# An antibody Fv against a bacterial RelE/Stb-type toxin

The target is a bacterial protein annotated as a probable addiction module toxin of the RelE/Stb type.

Target sequence: MTYSIEFRPVVLKNMKKFPKRDLVRIKKKIEALGQNLPEPNTTKMKGNNSFHKIRSGDYRIIYEIHDDKLVILIVKVGHRKDIYKGL

Starting Fv: VH: QVQLQESGPGLVKPSETLSVTCTVSGGSLNNYSVNWGWIRQPPGKGLEWIGSINYLEFASYNPSLKSRVTISVDTSKNQFSLKLSSVTAADTAVYYCARRDAIYDSGDPYLTIYLIAHWGQGTLVTVSS VL: DIQMTQSPSTLSASVGDSVTITCRASQSISSFLAWYQQKPGKAPKLLIYKASSLESGVPSRFSGSGSGTEFTLTISSLQPDDFATYYCQQYKSLPPTFGQGTKLEIK

A model of the two together, with the target as the first chain:
């Protein structure tokens, strides 16, 4: 089952500022989510939320899985030091 | 007012690569809330979505075409382009570029609003020997 | 992909008539449906989004209704300018897909 990838607009704005090499690596990781979604149990974040997490080097990619629309929504991407701000 | 104008080759030979460019004026292509897209319409037939590209140059393609299609951006010229490889007569169509707004609310379960409110005028590309 | 089926394929009517065009989705699209008008040699023009909301500048004689899998476009009191081809489009999920079109012809 193939999922389409969508981004919150603010995520696109913030990711544009990343170093180019990091951005290329992160984009490849995100593309892979749509083609080969990891089992949700293995990526689910702790707490009362709908979030999932994967890594790309020192970066974390936070997403939601919307099975009714076959969409993966990228909700936040950031360096591991910063990603949990506003939790 | 944002304006979209396609420019294309008119005629392409079978097995070659079809290339169409969309020039954006009256606004910046560099907009994190917008997806830039391509739709085609064979003469006398209906519409087919080809693909789109976002602010990060993350592209989405129609699965029916994904092996042959590339969408790219040239921000310095305020242009985005379509390349379709290995064309046949079935690829003869009017090619439209389009602007598609992506609207997402935090916590909103309705994620996908892909309205095509802004279309270019279209350019006919004929695939013929 | 979500398939969109329009009926009828061709519709003949006179100025002043009211007409209804139907669009059916192969699975629920909630209210994420748009209607477009296209005249020969021109790009499609957005008329209605979210099944029933009129785009700015579209005359009120155009109206849309429906949700889930069944949708209608109604054009009341047809004007000469309304004779065109109409397409529905789902935009719930990628790829967005279009109906095959309904050609509205003058009787």
């Amino acid at each position: 089952m193939t999922y389409s990838i969508e981004f919150r607009p603010v995520v696109l704005k913030n990711m544009k500022k990343f170093p180019k090499r990091d951005l290329v690596r992160i984009k490849k990781k995100i593309e892979a989510l749509g083609q080969n979604l990891p089992e949700p149990n293995t990526t689910k974040m702790k707490g009362n939320n709908s979030f999932h997490k994967i890594r790309s080097g020192d970066y974390r990619i936070i997403y939601e899985i919307h099975d009714d629309k076959l969409v993966i929504l990228i909700v936040k991407v950031g360096h591991r030091k910063d990603i949990y701000k506003g939790l | 007012q944002v304006q979209l104008q396609e420019s294309g080759p008119g005629l392409v030979k079978p097995s070659e690569t079809l290339s169409v460019t969309c020039t954006v004026s009256g606004g910046s292509l560099n907009n994190y809330s917008v997806n830039w897209g391509w739709i085609r319409q064979p003469p006398g037939k209906g519409l087919e979505w080809i693909g789109s590209i976002n602010y990060l140059e993350f592209a989405s393609y129609n699965p029916s075409l994904k092996s042959r299609v590339t969408i790219s951006v040239d921000t310095s010229k305020n242009q985005f382009s379509l390349k379709l490889s290995s064309v046949t007569a079935a690829d003869t169509a009017v090619y439209y570029c389009a602007r598609r707004d992506a609207i997402y609310d935090s916590g909103d379960p309705y994620l996908t609003i892909y309205l095509i409110a802004h279309w270019g005028q279209g350019t006919l590309v004929t695939v013929s020997s | 992909d979500i398939q969109m089926t329009q009926s009828p394929s061709t519709l003949s009517a006179s100025v002043g008539d009211s007409v209804t065009i139907t669009c059916r989705a192969s699975q629920s699209i909630s209210s994420f449906l748009a209607w477009y008008q296209q005249k020969p040699g021109k790009a499609p023009k957005l008329l209605i989004y979210k099944a029933s909301s009129l785009e700015s500048g579209v005359p009120s004689r155009f109206s849309g209704s429906g949700s889930g899998t069944e949708f209608t476009l109604t054009i009341s009191s047809l004007q000469p300018d309304d004779f065109a081809t109409y397409y529905c489009q789902q935009y719930k999920s990628l790829p967005p897909t279009f109906g095959q079109g309904t050609k509205l012809e003058i009787k």

The site spans a strand from Ser4 to Phe7, a helical surface between Pro9 and Glu31, and strand and loop residues from His66 to Leu73. Binder residues are marked heavy-chain or light-chain, and unmarked residues belong to the target. Numbering runs sequentially along each chain rather than following an antibody scheme.

All structures and binding outcomes here are computed, not measured. Each trial alters the template, the best design so far.

## Heavy-chain tyrosine 110 to aspartate

This CDR-H3 tyrosine only grazes Lys69. Introduced into the template, aspartate produces a predicted loss in binding and is dropped. It makes faint contact with Leu73, a nonpolar neighbor that probably offers a charged group little in return for displaced water.

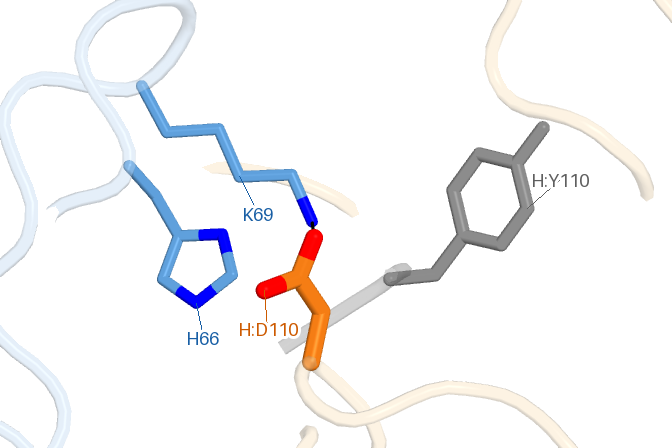
Heavy-chain tyrosine 110 to aspartate, with the old side chain gray, the new one orange, and target His66 and Lys69 blue. These views use one predicted model apiece and draw its polar contacts as dashes; the text goes by what most predictions agree on, which may be fewer bonds.

## Heavy-chain threonine 112 to tyrosine

This threonine also brushes Lys69. Tyrosine at this point in CDR-H3 has a roughly neutral influence on modelled binding, and the template stands. The ring finds no lasting contact with the target, which may explain why it adds nothing.

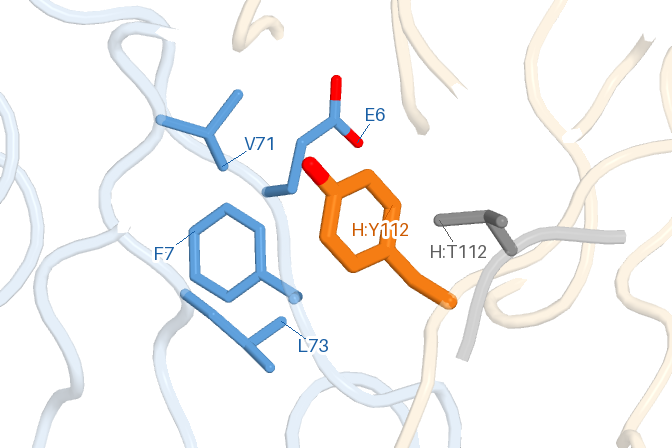
Heavy-chain threonine 112 to tyrosine near Glu6, Phe7, Val71 and Leu73, with the old binder superimposed on the new pose.

## Heavy-chain asparagine 54 to phenylalanine

This CDR-H2 asparagine lightly touches Phe7 and Leu12. Should it become phenylalanine, recognition is expected to deteriorate sharply, so asparagine stays. The variant cannot be placed reliably on the target. Despite the nonpolar neighbors, a compact polar side chain may be needed to maintain the loop's shape.

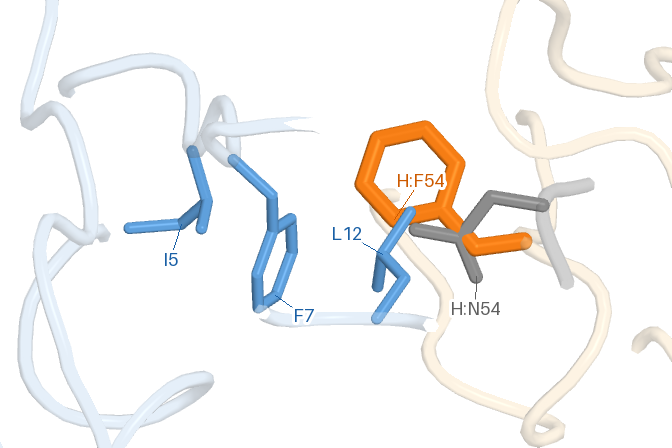
Heavy-chain asparagine 54 to phenylalanine, with Ile5, Phe7 and Leu12.

## Light-chain phenylalanine 32 to tryptophan

This CDR-L1 phenylalanine makes no persistent contact with the target. The tryptophan variant shows better predicted binding and becomes the template. The larger ring rests against Lys69, probably because it can reach the lysine's long side chain, a natural partner for an aromatic face.

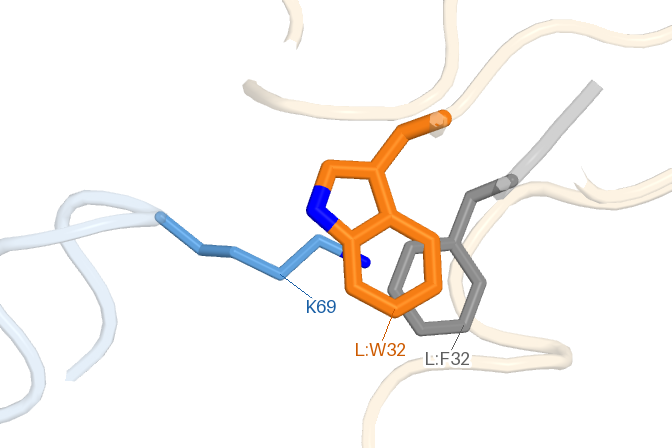
Light-chain phenylalanine 32 to tryptophan, with Lys69.

## Heavy-chain phenylalanine 58 to glutamine

This CDR-H2 ring nestles against Ile5, Phe7, Ile30 and Glu31, where strand meets helix. Glutamine greatly weakens computed binding and is rejected. No dependable bound arrangement emerges, and a flexible polar amide is presumably a poor substitute for a ring on this largely hydrophobic patch.

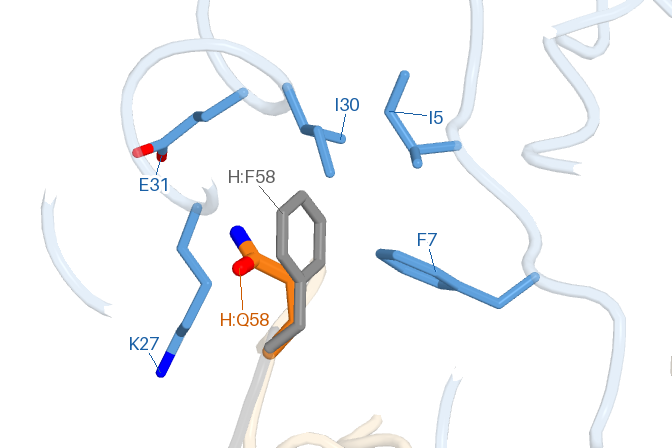
Heavy-chain phenylalanine 58 to glutamine, overlaid on the earlier pose beside Ile5, Phe7, Ile30 and Glu31.

## Heavy-chain tyrosine 32 to aspartate

The binder is altered by placing aspartate in CDR-H1, where tyrosine lies against Pro9 and Lys13. Its predicted grip is thereby loosened greatly, and the change is discarded. Aspartate keeps the Lys13 contact but loses Pro9, while CDR-H2 rearranges its contacts, giving up backbone hydrogen bonds to Lys16 and Lys27. A charge near lysine apparently cannot replace a ring against proline.

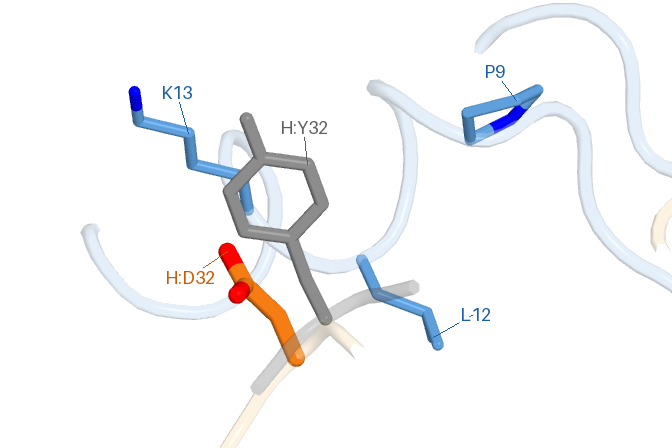
Heavy-chain tyrosine 32 to aspartate, with Pro9, Leu12 and Lys13.

## Heavy-chain tyrosine 110 to aspartate, alongside light-chain Trp32

In the present template, this tyrosine lies against His66 and Lys69, hydrogen bonding to the first and, through its backbone, to the second. Introduced here, aspartate again produces a loss in modelled binding and is dropped. It forms a salt bridge with Arg8, but the bridge from heavy-chain Arg100 to Glu6 disappears. So do the hydrogen bond from heavy-chain Tyr114 to Ser4 and the contact of light-chain Trp32 with Lys69. The new ion pair seems not to repay these losses.

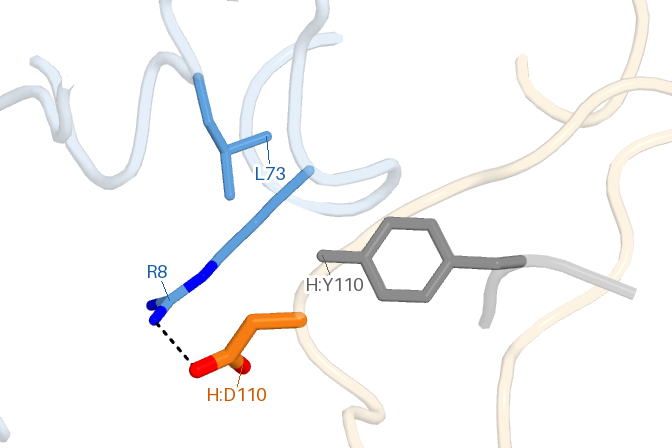
Heavy-chain tyrosine 110 to aspartate near Arg8 and Leu73, with the old binder superimposed on the new pose.

## Heavy-chain aspartate 105 to asparagine

This CDR-H3 aspartate has no stable partner on the target. Asparagine has an essentially neutral influence on predicted binding, leaving the template as it is. It too stays unengaged, suggesting that this charge matters little.

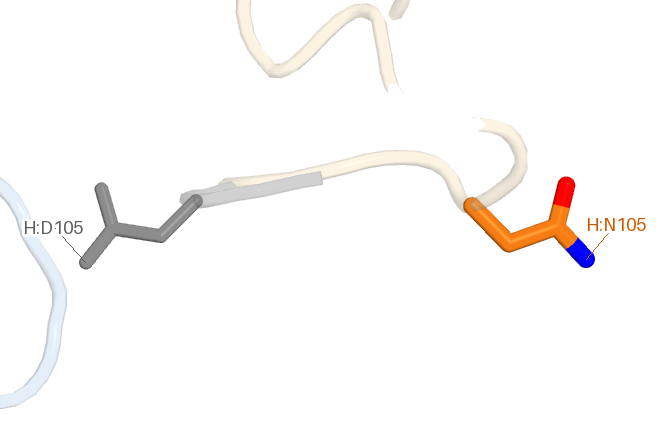
Heavy-chain aspartate 105 to asparagine, with the old binder fitted to the new pose and no target residue near enough to draw.

## Heavy-chain asparagine 54 to valine

The asparagine skimming Phe7 and Leu12 is exchanged for a small, branched hydrocarbon. With this change, recognition is expected to deteriorate severely, and the template stands. The variant has no trustworthy pose. Since valine fails as phenylalanine does, bulk alone is an unlikely cause, and asparagine's polarity or backbone preferences may be what counts.

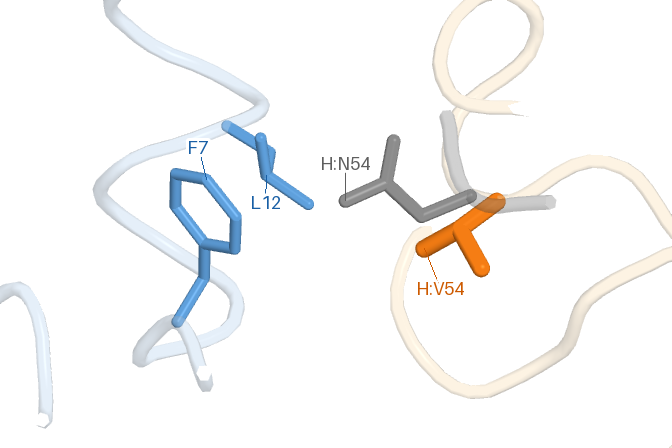
Heavy-chain asparagine 54 to valine, with Phe7 and Leu12.

## Heavy-chain tyrosine 110 to valine

Valine replaces the tyrosine that engages His66 and Lys69. The variant shows better computed binding and becomes the template. Valine gives up the hydrogen bond to His66 but fits against His66, Val71 and Leu73, keeping the backbone bond to Lys69. Heavy-chain Asn54 also settles against Leu12. A compact hydrophobic group appears to match this strand surface better than a large ring or a carboxylate.

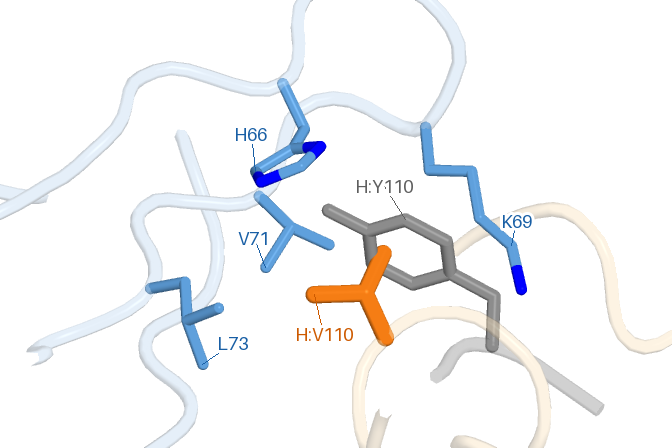
Heavy-chain tyrosine 110 to valine, with His66, Lys69, Val71 and Leu73.

## Heavy-chain tyrosine 55 to phenylalanine

This CDR-H2 tyrosine leans on Leu12 and Lys16. Removing its hydroxyl weakens predicted binding, so tyrosine stays. Phenylalanine keeps both partners, while heavy-chain Asn54 loses its packing with Leu12 and heavy-chain Tyr104 gains contact with Pro9. These shifts do not clearly explain the loss.

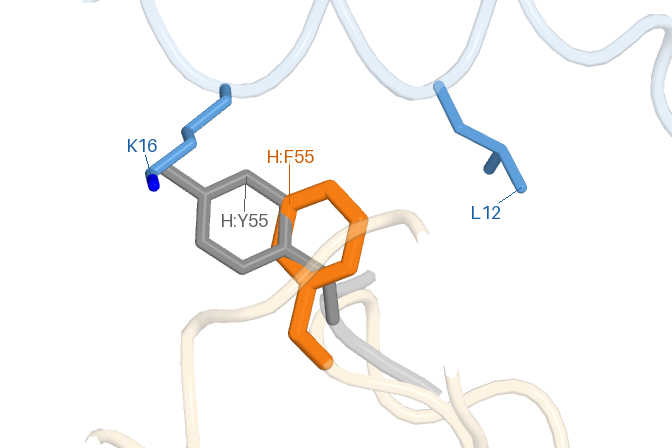
Heavy-chain tyrosine 55 to phenylalanine near Leu12 and Lys16, with the old binder superimposed on the new pose.

## Heavy-chain phenylalanine 58 to glycine

The binder is altered by removing the side chain that covers Ile5, Phe7, Ile30 and Glu31. Its modelled grip is thereby loosened drastically, and the change is rejected. As with glutamine, the bound position becomes uncertain, which suggests that the ring serves as an anchor.

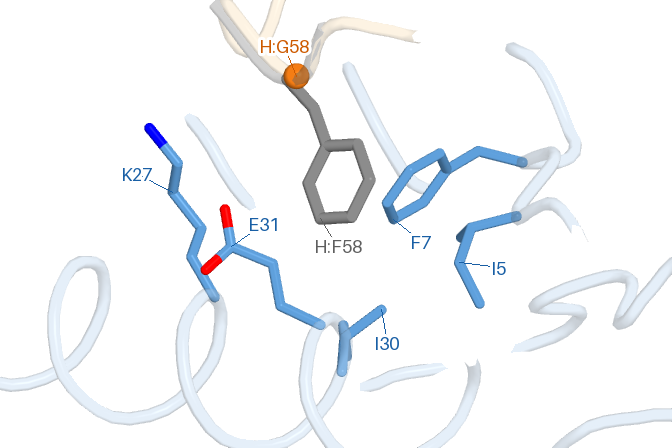
Heavy-chain phenylalanine 58 to glycine, overlaid on the earlier pose beside Ile5, Phe7, Ile30 and Glu31.

## Light-chain tyrosine 91 to lysine

This CDR-L3 tyrosine hydrogen bonds through its backbone to Lys69. Introduced into the template, lysine produces a predicted loss in binding and is not kept. It holds no steady contact, and CDR-H3 loses its polar links to Ser4, Glu6 and Lys69. A positive charge near Lys69, or the missing ring, may unsettle both loops.

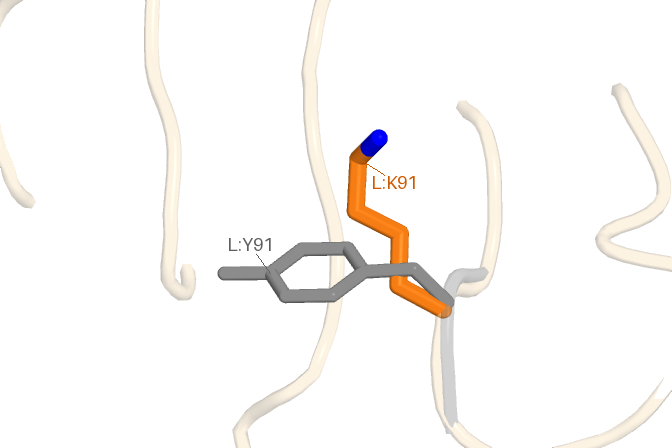
Light-chain tyrosine 91 to lysine, with the old binder fitted to the new pose and no target residue near enough to draw.

## Heavy-chain proline 109 to arginine

This proline sits against Glu6. Arginine at this point in CDR-H3 strongly disfavors computed binding, so proline remains. The arginine only skims Glu64, His66 and Leu73, and the loop again loses its polar links to Ser4, Glu6 and Lys69. Proline's rigidity plausibly holds these interactions in register.

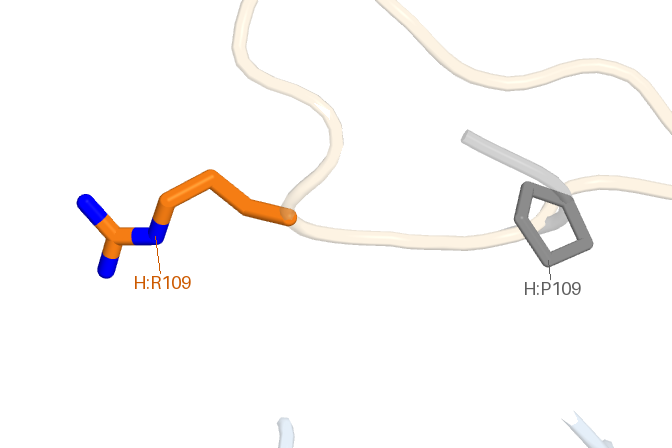
Heavy-chain proline 109 to arginine, with the old binder fitted to the new pose and no target residue within drawing range.

## Heavy-chain leucine 56 to glycine

This CDR-H2 leucine fits among Leu12, Met15, Lys16 and Leu23, and its backbone hydrogen bonds to Lys27. Should it become glycine, recognition is expected to deteriorate greatly, so leucine is retained. Glycine preserves only the backbone bond. Heavy-chain Phe58 picks up Leu12 and Met15 but leaves Ile5, as though drawn toward the vacated hydrophobic space.

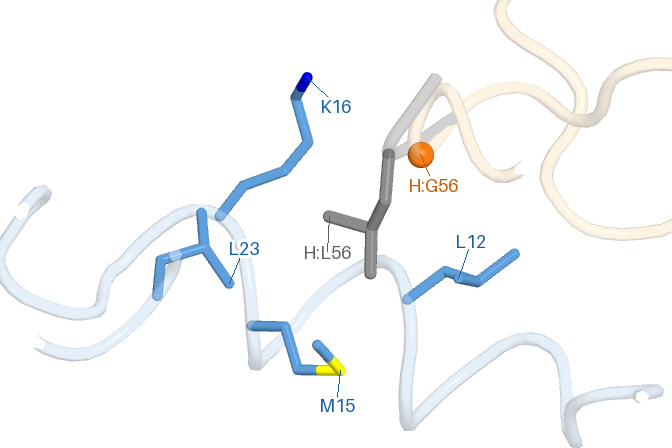
Heavy-chain leucine 56 to glycine, with Leu12, Met15, Lys16 and Leu23.

## The resulting design

The best design carries light-chain phenylalanine 32 to tryptophan and heavy-chain tyrosine 110 to valine. It is predicted to bind better than the starting Fv, and its interface is modelled with confidence.

Final Fv: VH: QVQLQESGPGLVKPSETLSVTCTVSGGSLNNYSVNWGWIRQPPGKGLEWIGSINYLEFASYNPSLKSRVTISVDTSKNQFSLKLSSVTAADTAVYYCARRDAIYDSGDPVLTIYLIAHWGQGTLVTVSS VL: DIQMTQSPSTLSASVGDSVTITCRASQSISSWLAWYQQKPGKAPKLLIYKASSLESGVPSRFSGSGSGTEFTLTISSLQPDDFATYYCQQYKSLPPTFGQGTKLEIK

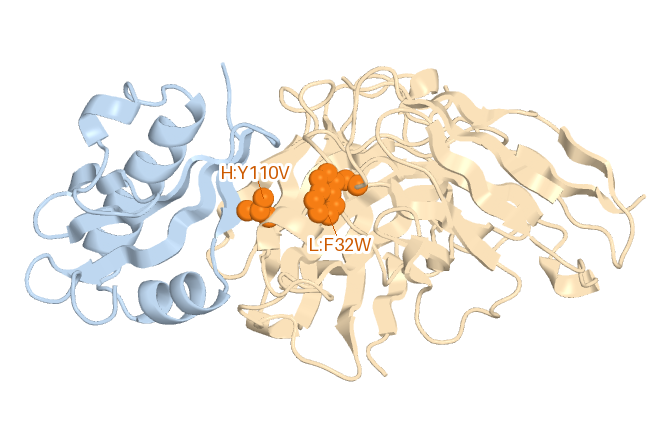
The final complex, with the target pale blue, the binder pale orange and the changed side chains as orange spheres.

## What this target wants from a binder

On and beside the helices, the predictions favor hydrophobic cover from heavy-chain Phe58 and Leu56, flanked by tyrosines at heavy-chain positions 32 and 55. Heavy-chain position 54 does better with asparagine than with either nonpolar replacement.

Across the strands, they favor a compact hydrophobic residue at heavy-chain position 110, facing Val71 and Leu73, with proline before it. Lys69 is best served by a broad ring at light-chain position 32 and backbone hydrogen bonds from heavy-chain Val110 and light-chain Tyr91. Heavy-chain Arg100 and Tyr114 add polar links to Glu6 and Ser4.

The predictions argue against stripping the CDR-H2 anchors, making heavy-chain position 58 polar, or introducing the charges tried at heavy-chain positions 32, 109 and 110 and light-chain position 91. Even a new salt bridge can be a poor trade when established contacts are lost with it.